The binder, a nanobody, covers a patch of strands and flanking loops on the competence protein ComK from Gracilibacillus. The strands present leucines, an isoleucine and a valine, while the margins carry a phenylalanine, glycines and several charged side chains.

Target sequence: MTKMQKNKPYRITANTLAILPKFDIEYASTIIEMSDQLVRKEKPIDIIKENCLHYGASYEGRRASIIYHLDFQQKTPIPISPEQEIYSFPSKSPAAEDCSWLFVHGITEIKEERGLTAVYLVNGEKLVTGISVHILREQWRRAGVCQLMLRLDSF

Starting nanobody: QVQLVESGGGLVQAGGSLTLSCVASGRTSSIYFMGWFRQAPGKEREFVAAIFWSLGVTNYADSVKGRFTISRDDAKNTVYLQMNSLKPEETAVYYCAAQDTPRDPEKPKNYDYWGQGTQVTVSS

Residues are numbered sequentially along each chain, without an antibody numbering scheme. The nanobody's CDR3 forms backbone hydrogen bonds with the ComK strand at K126 and V128, and salt bridges with ComK K22, R114 and E125. CDR1 and CDR2 meet around ComK L116, and CDR1 also reaches ComK F23. All structures and effects on binding described here are computed, not measured.

## Design 1: L55→F + D100→I

In the starting nanobody, L55 of CDR2 grazes ComK L116 and G130, and D100 of CDR3 forms a salt bridge with ComK K22. Replacing both is expected to hurt badly, so the starting design stays.

F55 rests on ComK G130 and I100 on ComK K22 and F23, but the salt bridge is gone and binder P102 leaves ComK L20. Either mutation could be responsible.

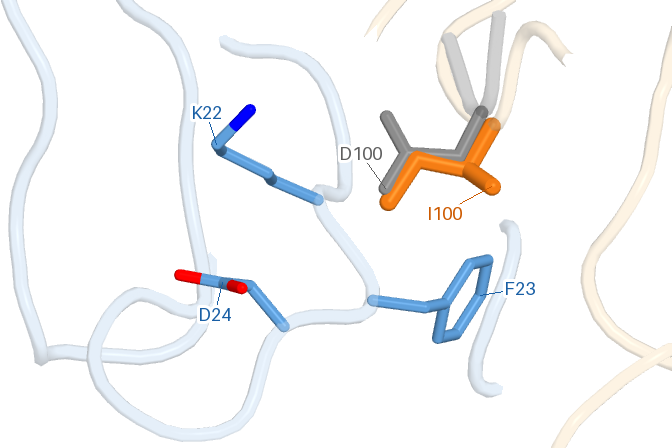
D100→I beside ComK K22, F23 and D24, with the old side chain gray, the new one orange and target residues blue. Only one of the repeated predictions is pictured each time, with dashes for its possible hydrogen bonds; only those that persist from model to model count as bonds in the text.

## Design 2: Y32→R + T101→R

Y32 in CDR1 lightly touches ComK F23 and D98, and T101 in CDR3 brushes ComK L20, P21 and T30. The two arginines bring a large predicted loss and are dropped.

The complex cannot be modelled reliably, so no contacts explain the result. Long, charged side chains may fit poorly at one or both sites.

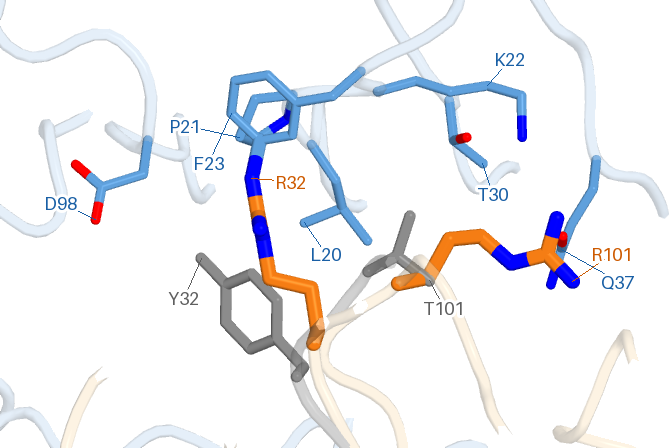
T101→R and Y32→R with ComK L20, F23, T30 and D98.

## Design 3: F52→Y + R103→L

F52 in CDR2 lies against ComK L116 and G130. R103 in CDR3 rests on ComK L20 and hydrogen-bonds to ComK Q37. The pair is expected to help, and this becomes the best design so far.

Y52 keeps its packing and adds a hydrogen bond to the backbone of ComK G130. L103 gives up arginine's hydrogen bond but stays on ComK L20, a natural partner for a nonpolar side chain. Binder Y32, V57 and T101 also settle onto ComK F23, G115 and T30, respectively. Both mutations plausibly contribute.

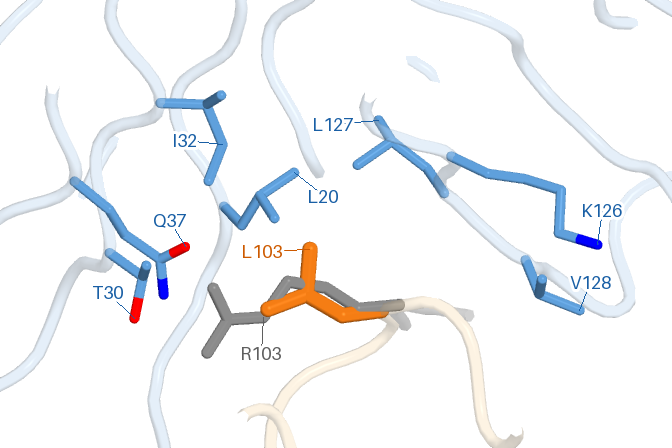
R103→L among ComK L20, I32, Q37 and L127.

## Design 4: D100→T + L103→F

Binder D100 pairs with ComK K22, and the newly adopted L103 sits on ComK L20. A large predicted loss follows, leaving design 3 in place.

T100 loses the salt bridge and only skims ComK F23, from which binder Y32 withdraws. F103 spreads across ComK L20, T30, I32, Q37 and L127, so touching more residues does not guarantee a better prediction.

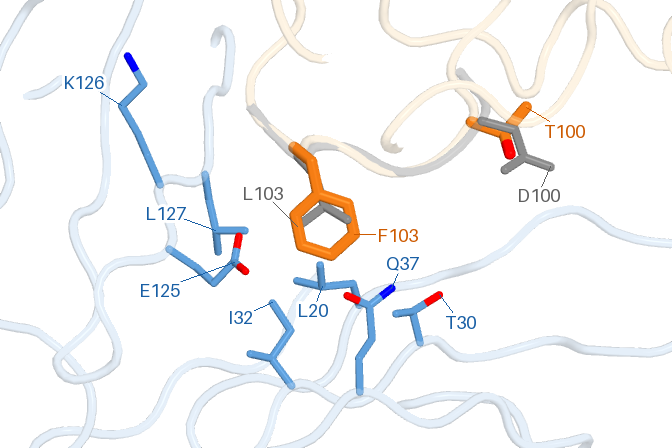
L103→F and D100→T, with ComK L20, T30, I32 and L127.

## Design 5: F33→V + V57→I

F33 in CDR1 spans ComK L116 and V128, while V57 in CDR2 covers ComK G115 and L116. These mutations are expected to hurt severely and are not kept.

V33 has no lasting contact, I57 holds only ComK L116, and binder Y52 loses ComK G130. New contacts, including a salt bridge from binder D62 to ComK R114, do not compensate. Valine is probably too short to stand in for the ring.

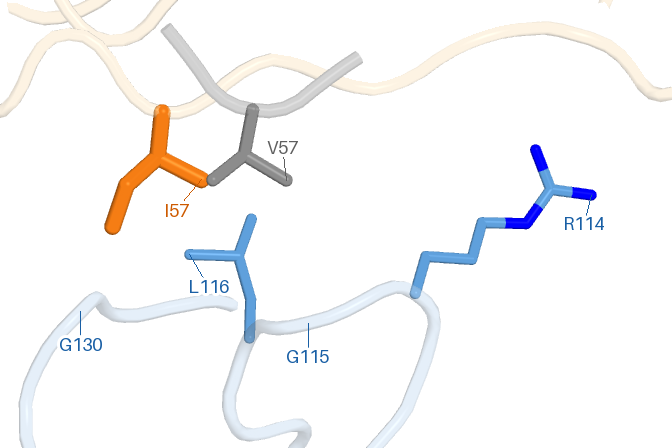
V57→I near ComK R114, G115 and L116.

## Design 6: L103→H + D104→N

Binder L103 touches ComK L20. Its neighbor D104 holds ComK K126 through packing, a backbone hydrogen bond and a salt bridge. The predicted loss is large, and design 3 stays.

H103 shifts to ComK I32, N104 loses only the salt bridge, and binder Y32 and T101 lose their packing. Less nonpolar cover on ComK L20 and the missing charge are both possible causes.

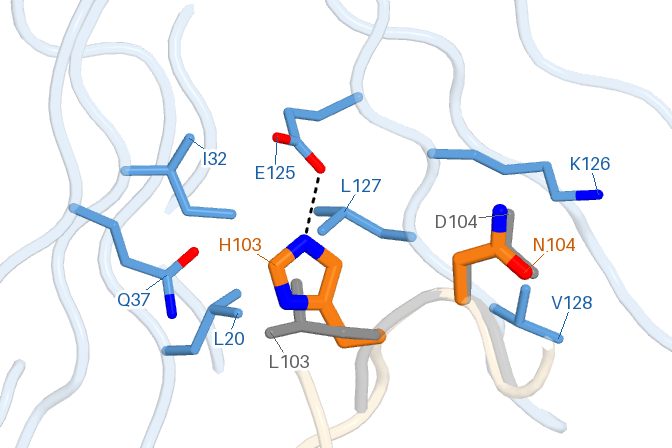
L103→H and D104→N beside ComK L20, I32 and K126.

## Design 7: L55→V + D104→I + E106→T

Binder L55 skims ComK L116 and G130, while D104 and E106 pair with ComK K126 and R114. Changing all three is expected to hurt greatly, and none is retained.

No dependable binding geometry emerges. Removing two acids that face basic target residues is a plausible cause, though there are no contacts to confirm it.

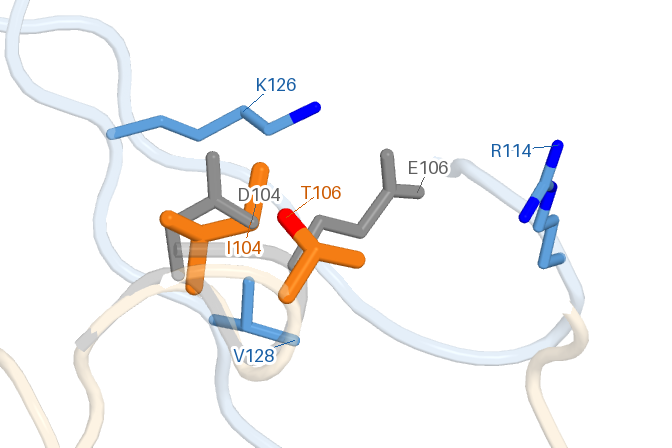
D104→I and E106→T with ComK R114, K126 and V128.

## Design 8: W53→T + P105→Y

W53 in CDR2 has no stable target contact, and P105 in CDR3 rests on ComK V128. The result is a predicted gain over design 3, making this the best design so far.

T53 also stays off the target. Y105 keeps ComK V128 and hydrogen-bonds to ComK R114, whose backbone gains a hydrogen bond from binder N59. Tyrosine's ring and polar tip seem suited to this mixed surface, although T53 could act indirectly.

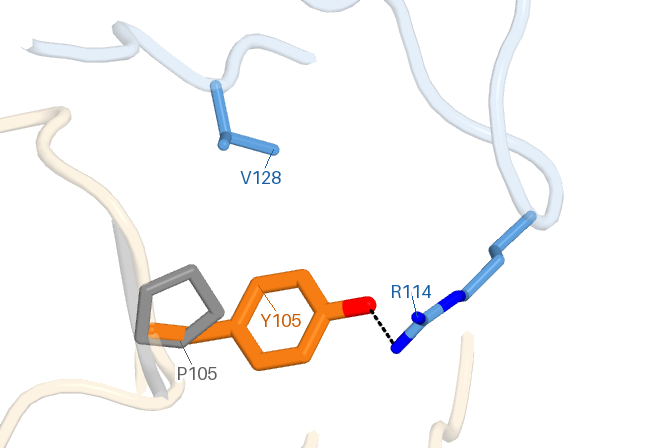
P105→Y next to ComK R114 and V128.

## Design 9: D104→Y + Y105→M

Binder D104 engages ComK K126, and Y105 reaches ComK R114 and V128. Replacing them gives a large predicted loss, so design 8 stands.

Packing at both positions and the backbone hydrogen bond survive. The salt bridge disappears, as do the hydrogen bonds from binder 105 and N59 to ComK R114. These polar contacts may matter more than those gained, such as binder K107 pairing with ComK E125.

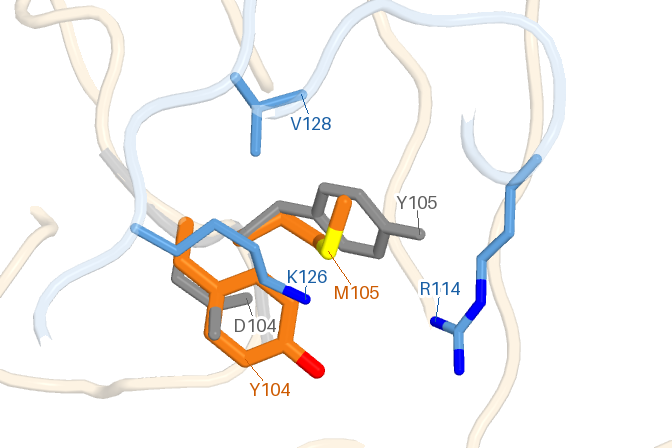
D104→Y and Y105→M against ComK R114, K126 and V128.

## Design 10: T101→P + L103→I

Binder T101 lies on ComK L20 and T30, and L103 shares that leucine. This combination is expected to hurt substantially and is set aside.

Both replacements keep those contacts, and I103 adds ComK L127. However, binder D100 trades ComK K22 for F23, and binder L55 and N59 each lose a contact. Proline or the branched isoleucine may alter how the loop sits.

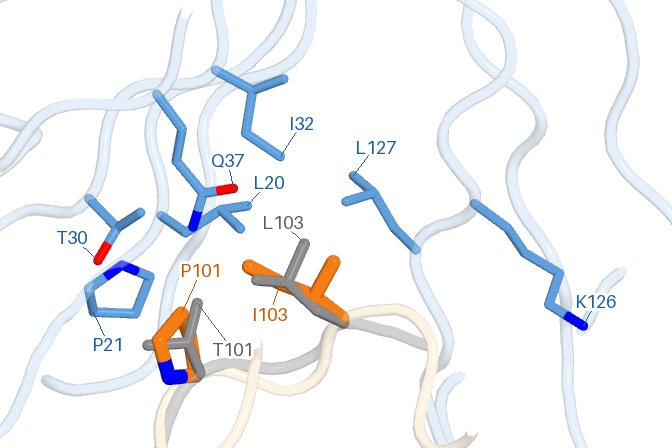
L103→I and T101→P near ComK L20, T30 and L127.

## Design 11: D100→E + E106→N + K109→Y

These CDR3 residues form salt bridges with ComK K22, R114 and E125, respectively. The mutations produce a large predicted loss against design 8 and are discarded.

All three bridges vanish: E100 lies on ComK F23, N106 finds no steady partner, and Y109 only grazes ComK E125. Losing the charge pairs together is a likely cause, along with lost packing by binder Y32 and T101.

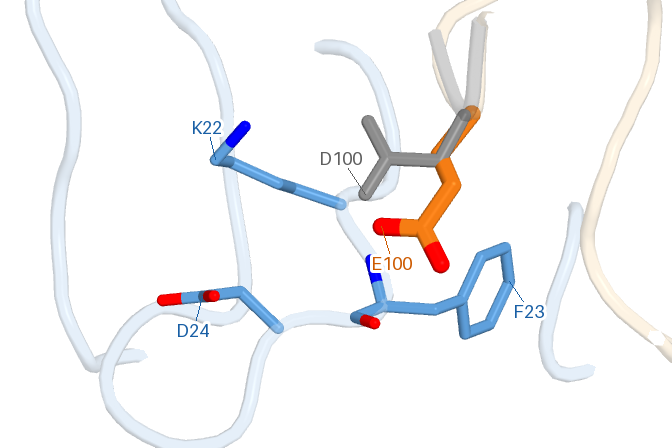
D100→E beside ComK K22, F23 and D24.

## Design 12: E106→S + D112→E

Binder E106 pairs with ComK R114, and D112, late in CDR3, with ComK K22. The change is expected to hurt, and design 8 remains the best design so far.

E112 preserves its salt bridge, whereas S106 disengages and binder N59 loses its bond to the ComK R114 backbone. That points toward position 106 without isolating it.

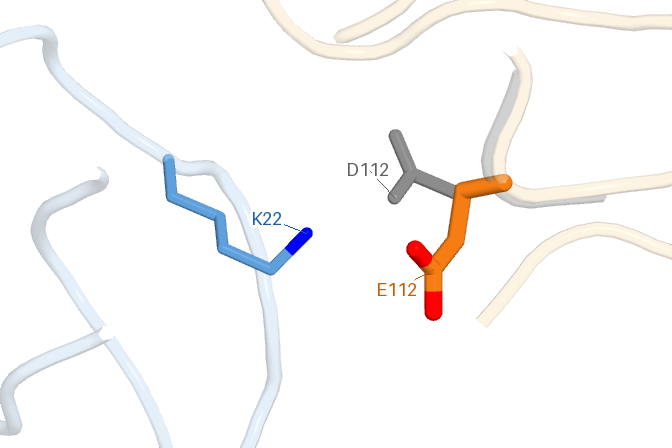
D112→E with ComK K22.

## Design 13: S30→D + T101→D

S30 in CDR1 touches ComK F23, and binder T101 rests on ComK L20 and T30. Two aspartates give a predicted loss and are not carried forward.

D30 stays on ComK F23. D101 gains a salt bridge to ComK K22 and a hydrogen bond to ComK T30, but gives up threonine's packing. Placing charges beside nonpolar side chains may cost more than these bonds return.

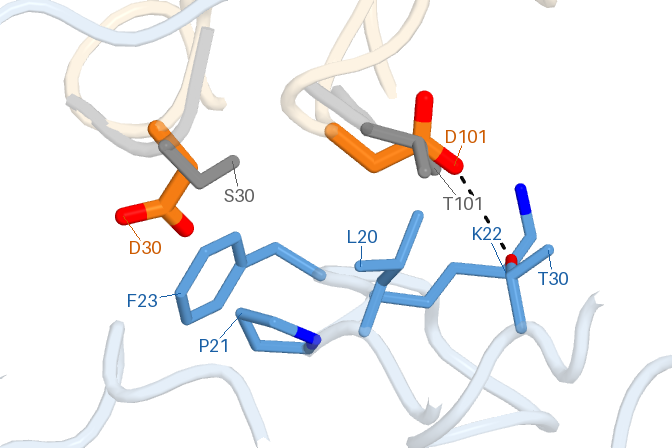
T101→D and S30→D with ComK L20, K22, F23 and T30.

## Design 14: Y52→F + Y105→P

Both binder positions revert to their starting residues. Y52 covers ComK L116, T129 and G130, bonding to the glycine's backbone, while Y105 contacts ComK R114 and V128. The reversal is expected to hurt, so the tyrosines stay.

Both of their hydrogen bonds disappear, and P105 hardly reaches ComK V128. At least one tyrosine therefore appears useful, perhaps through its hydroxyl.

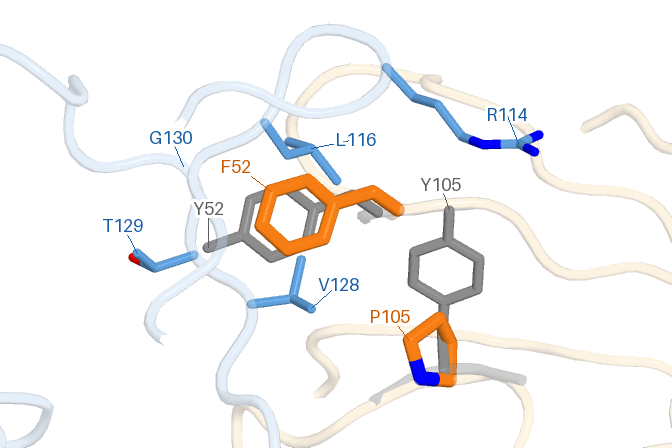
Y52→F and Y105→P near ComK R114, L116, V128 and G130.

## Design 15: Y32→R + Y52→G + L103→I

Binder Y32 sits on ComK F23, Y52 on ComK L116, T129 and G130, and L103 on ComK L20. A large predicted loss leaves design 8 unchanged.

The nanobody cannot be placed with confidence, so any explanation is tentative. Removing two aromatic rings probably strips away useful packing.

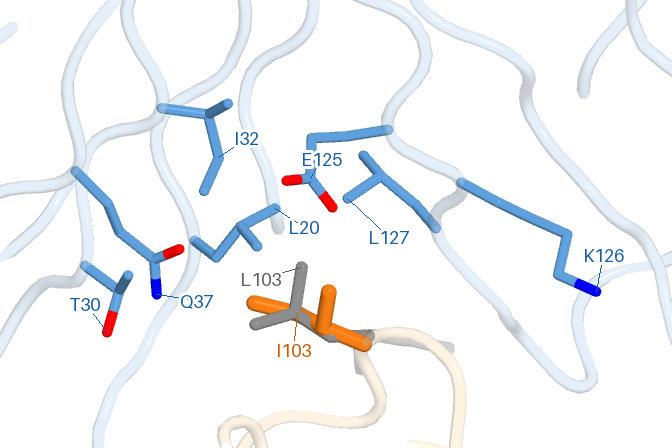
L103→I among ComK L20, I32 and L127.

## Design 16: S30→I + D100→V + Y113→N

Binder S30 touches ComK F23, D100 pairs with ComK K22, and Y113 in CDR3 brushes ComK F23 and D24. Together the mutations are expected to help, and all three enter the best design so far.

I30 contacts ComK F23, E97 and D98, while N113 has no steady contact. V100 lies against ComK F23, and their backbones hydrogen-bond. Binder T101 adds hydrogen bonds to ComK T30 and the P21 backbone, and binder P102 moves from ComK L20 to P21. A closer fit along this loop may outweigh the lost salt bridge. Design 1 also puts a nonpolar residue at 100, with the opposite outcome, so size or the accompanying mutations probably matter.

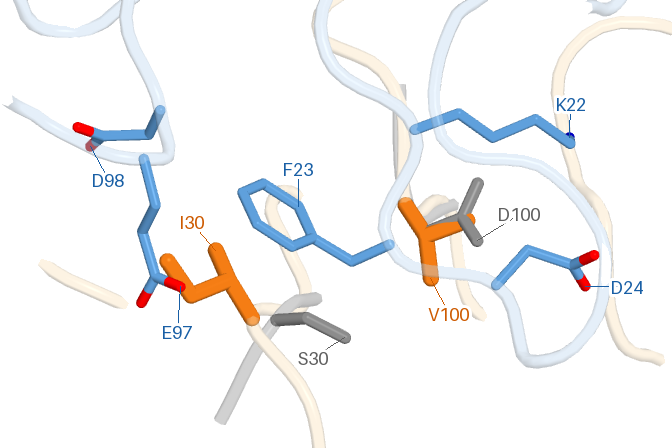
D100→V and S30→I around ComK K22, F23, E97 and D98.

## Design 17: Y32→D + F33→L

Binder Y32 leans on ComK F23, and F33 bridges ComK L116 and V128. The predicted loss is large, and neither mutation is kept.

D32 only grazes ComK G130, L33 makes no stable contact, and binder Y52, V100 and T101 each lose a hydrogen bond. As in design 5, replacing F33 coincides with disruption at Y52, suggesting that the ring also supports its neighbors.

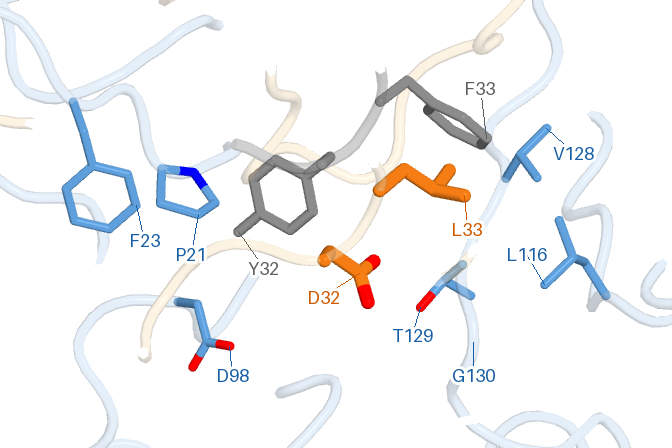
Y32→D and F33→L with ComK F23, L116, V128 and G130.

## The final design

Design 16 is the best overall, with a large predicted gain over the start and a confidently modelled interface. It carries S30→I + F52→Y + W53→T + D100→V + R103→L + P105→Y + Y113→N.

Final sequence: QVQLVESGGGLVQAGGSLTLSCVASGRTSIIYFMGWFRQAPGKEREFVAAIYTSLGVTNYADSVKGRFTISRDDAKNTVYLQMNSLKPEETAVYYCAAQVTPLDYEKPKNYDNWGQGTQVTVSS

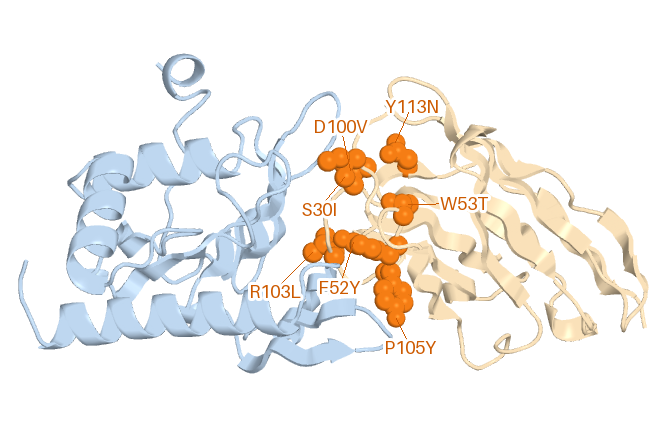
The final complex, with ComK pale blue, the nanobody pale orange and side chains that differ from the start as orange spheres.

## What ComK wants from a binder

The predictions favor a CDR3 whose backbone hydrogen-bonds to ComK F23, K126 and V128, through binder positions 100, 104 and 102. Around ComK L20 and F23 they favor uncharged side chains that pack well: binder I30, Y32, V100, T101 and L103. Over ComK L116, V128 and G130 they favor aromatic rings, with phenylalanine at binder 33 and tyrosines at 52 and 105. In the final model, Y52 keeps its hydrogen bond, while Y105 retains only its packing.

At the charged margins, the favored pattern is binder D104, E106, K109 and D112 opposite ComK K126, R114, E125 and K22, respectively. The salt bridge from binder 100 can be given up in a suitable context.

The predictions argue against shrinking binder F33, placing charges at 32 or 101, and removing the acids at 104 or 106. Designs that swap L103 for phenylalanine, histidine or isoleucine also fare poorly. Because every design changes several residues at once, each single-position preference remains an inference.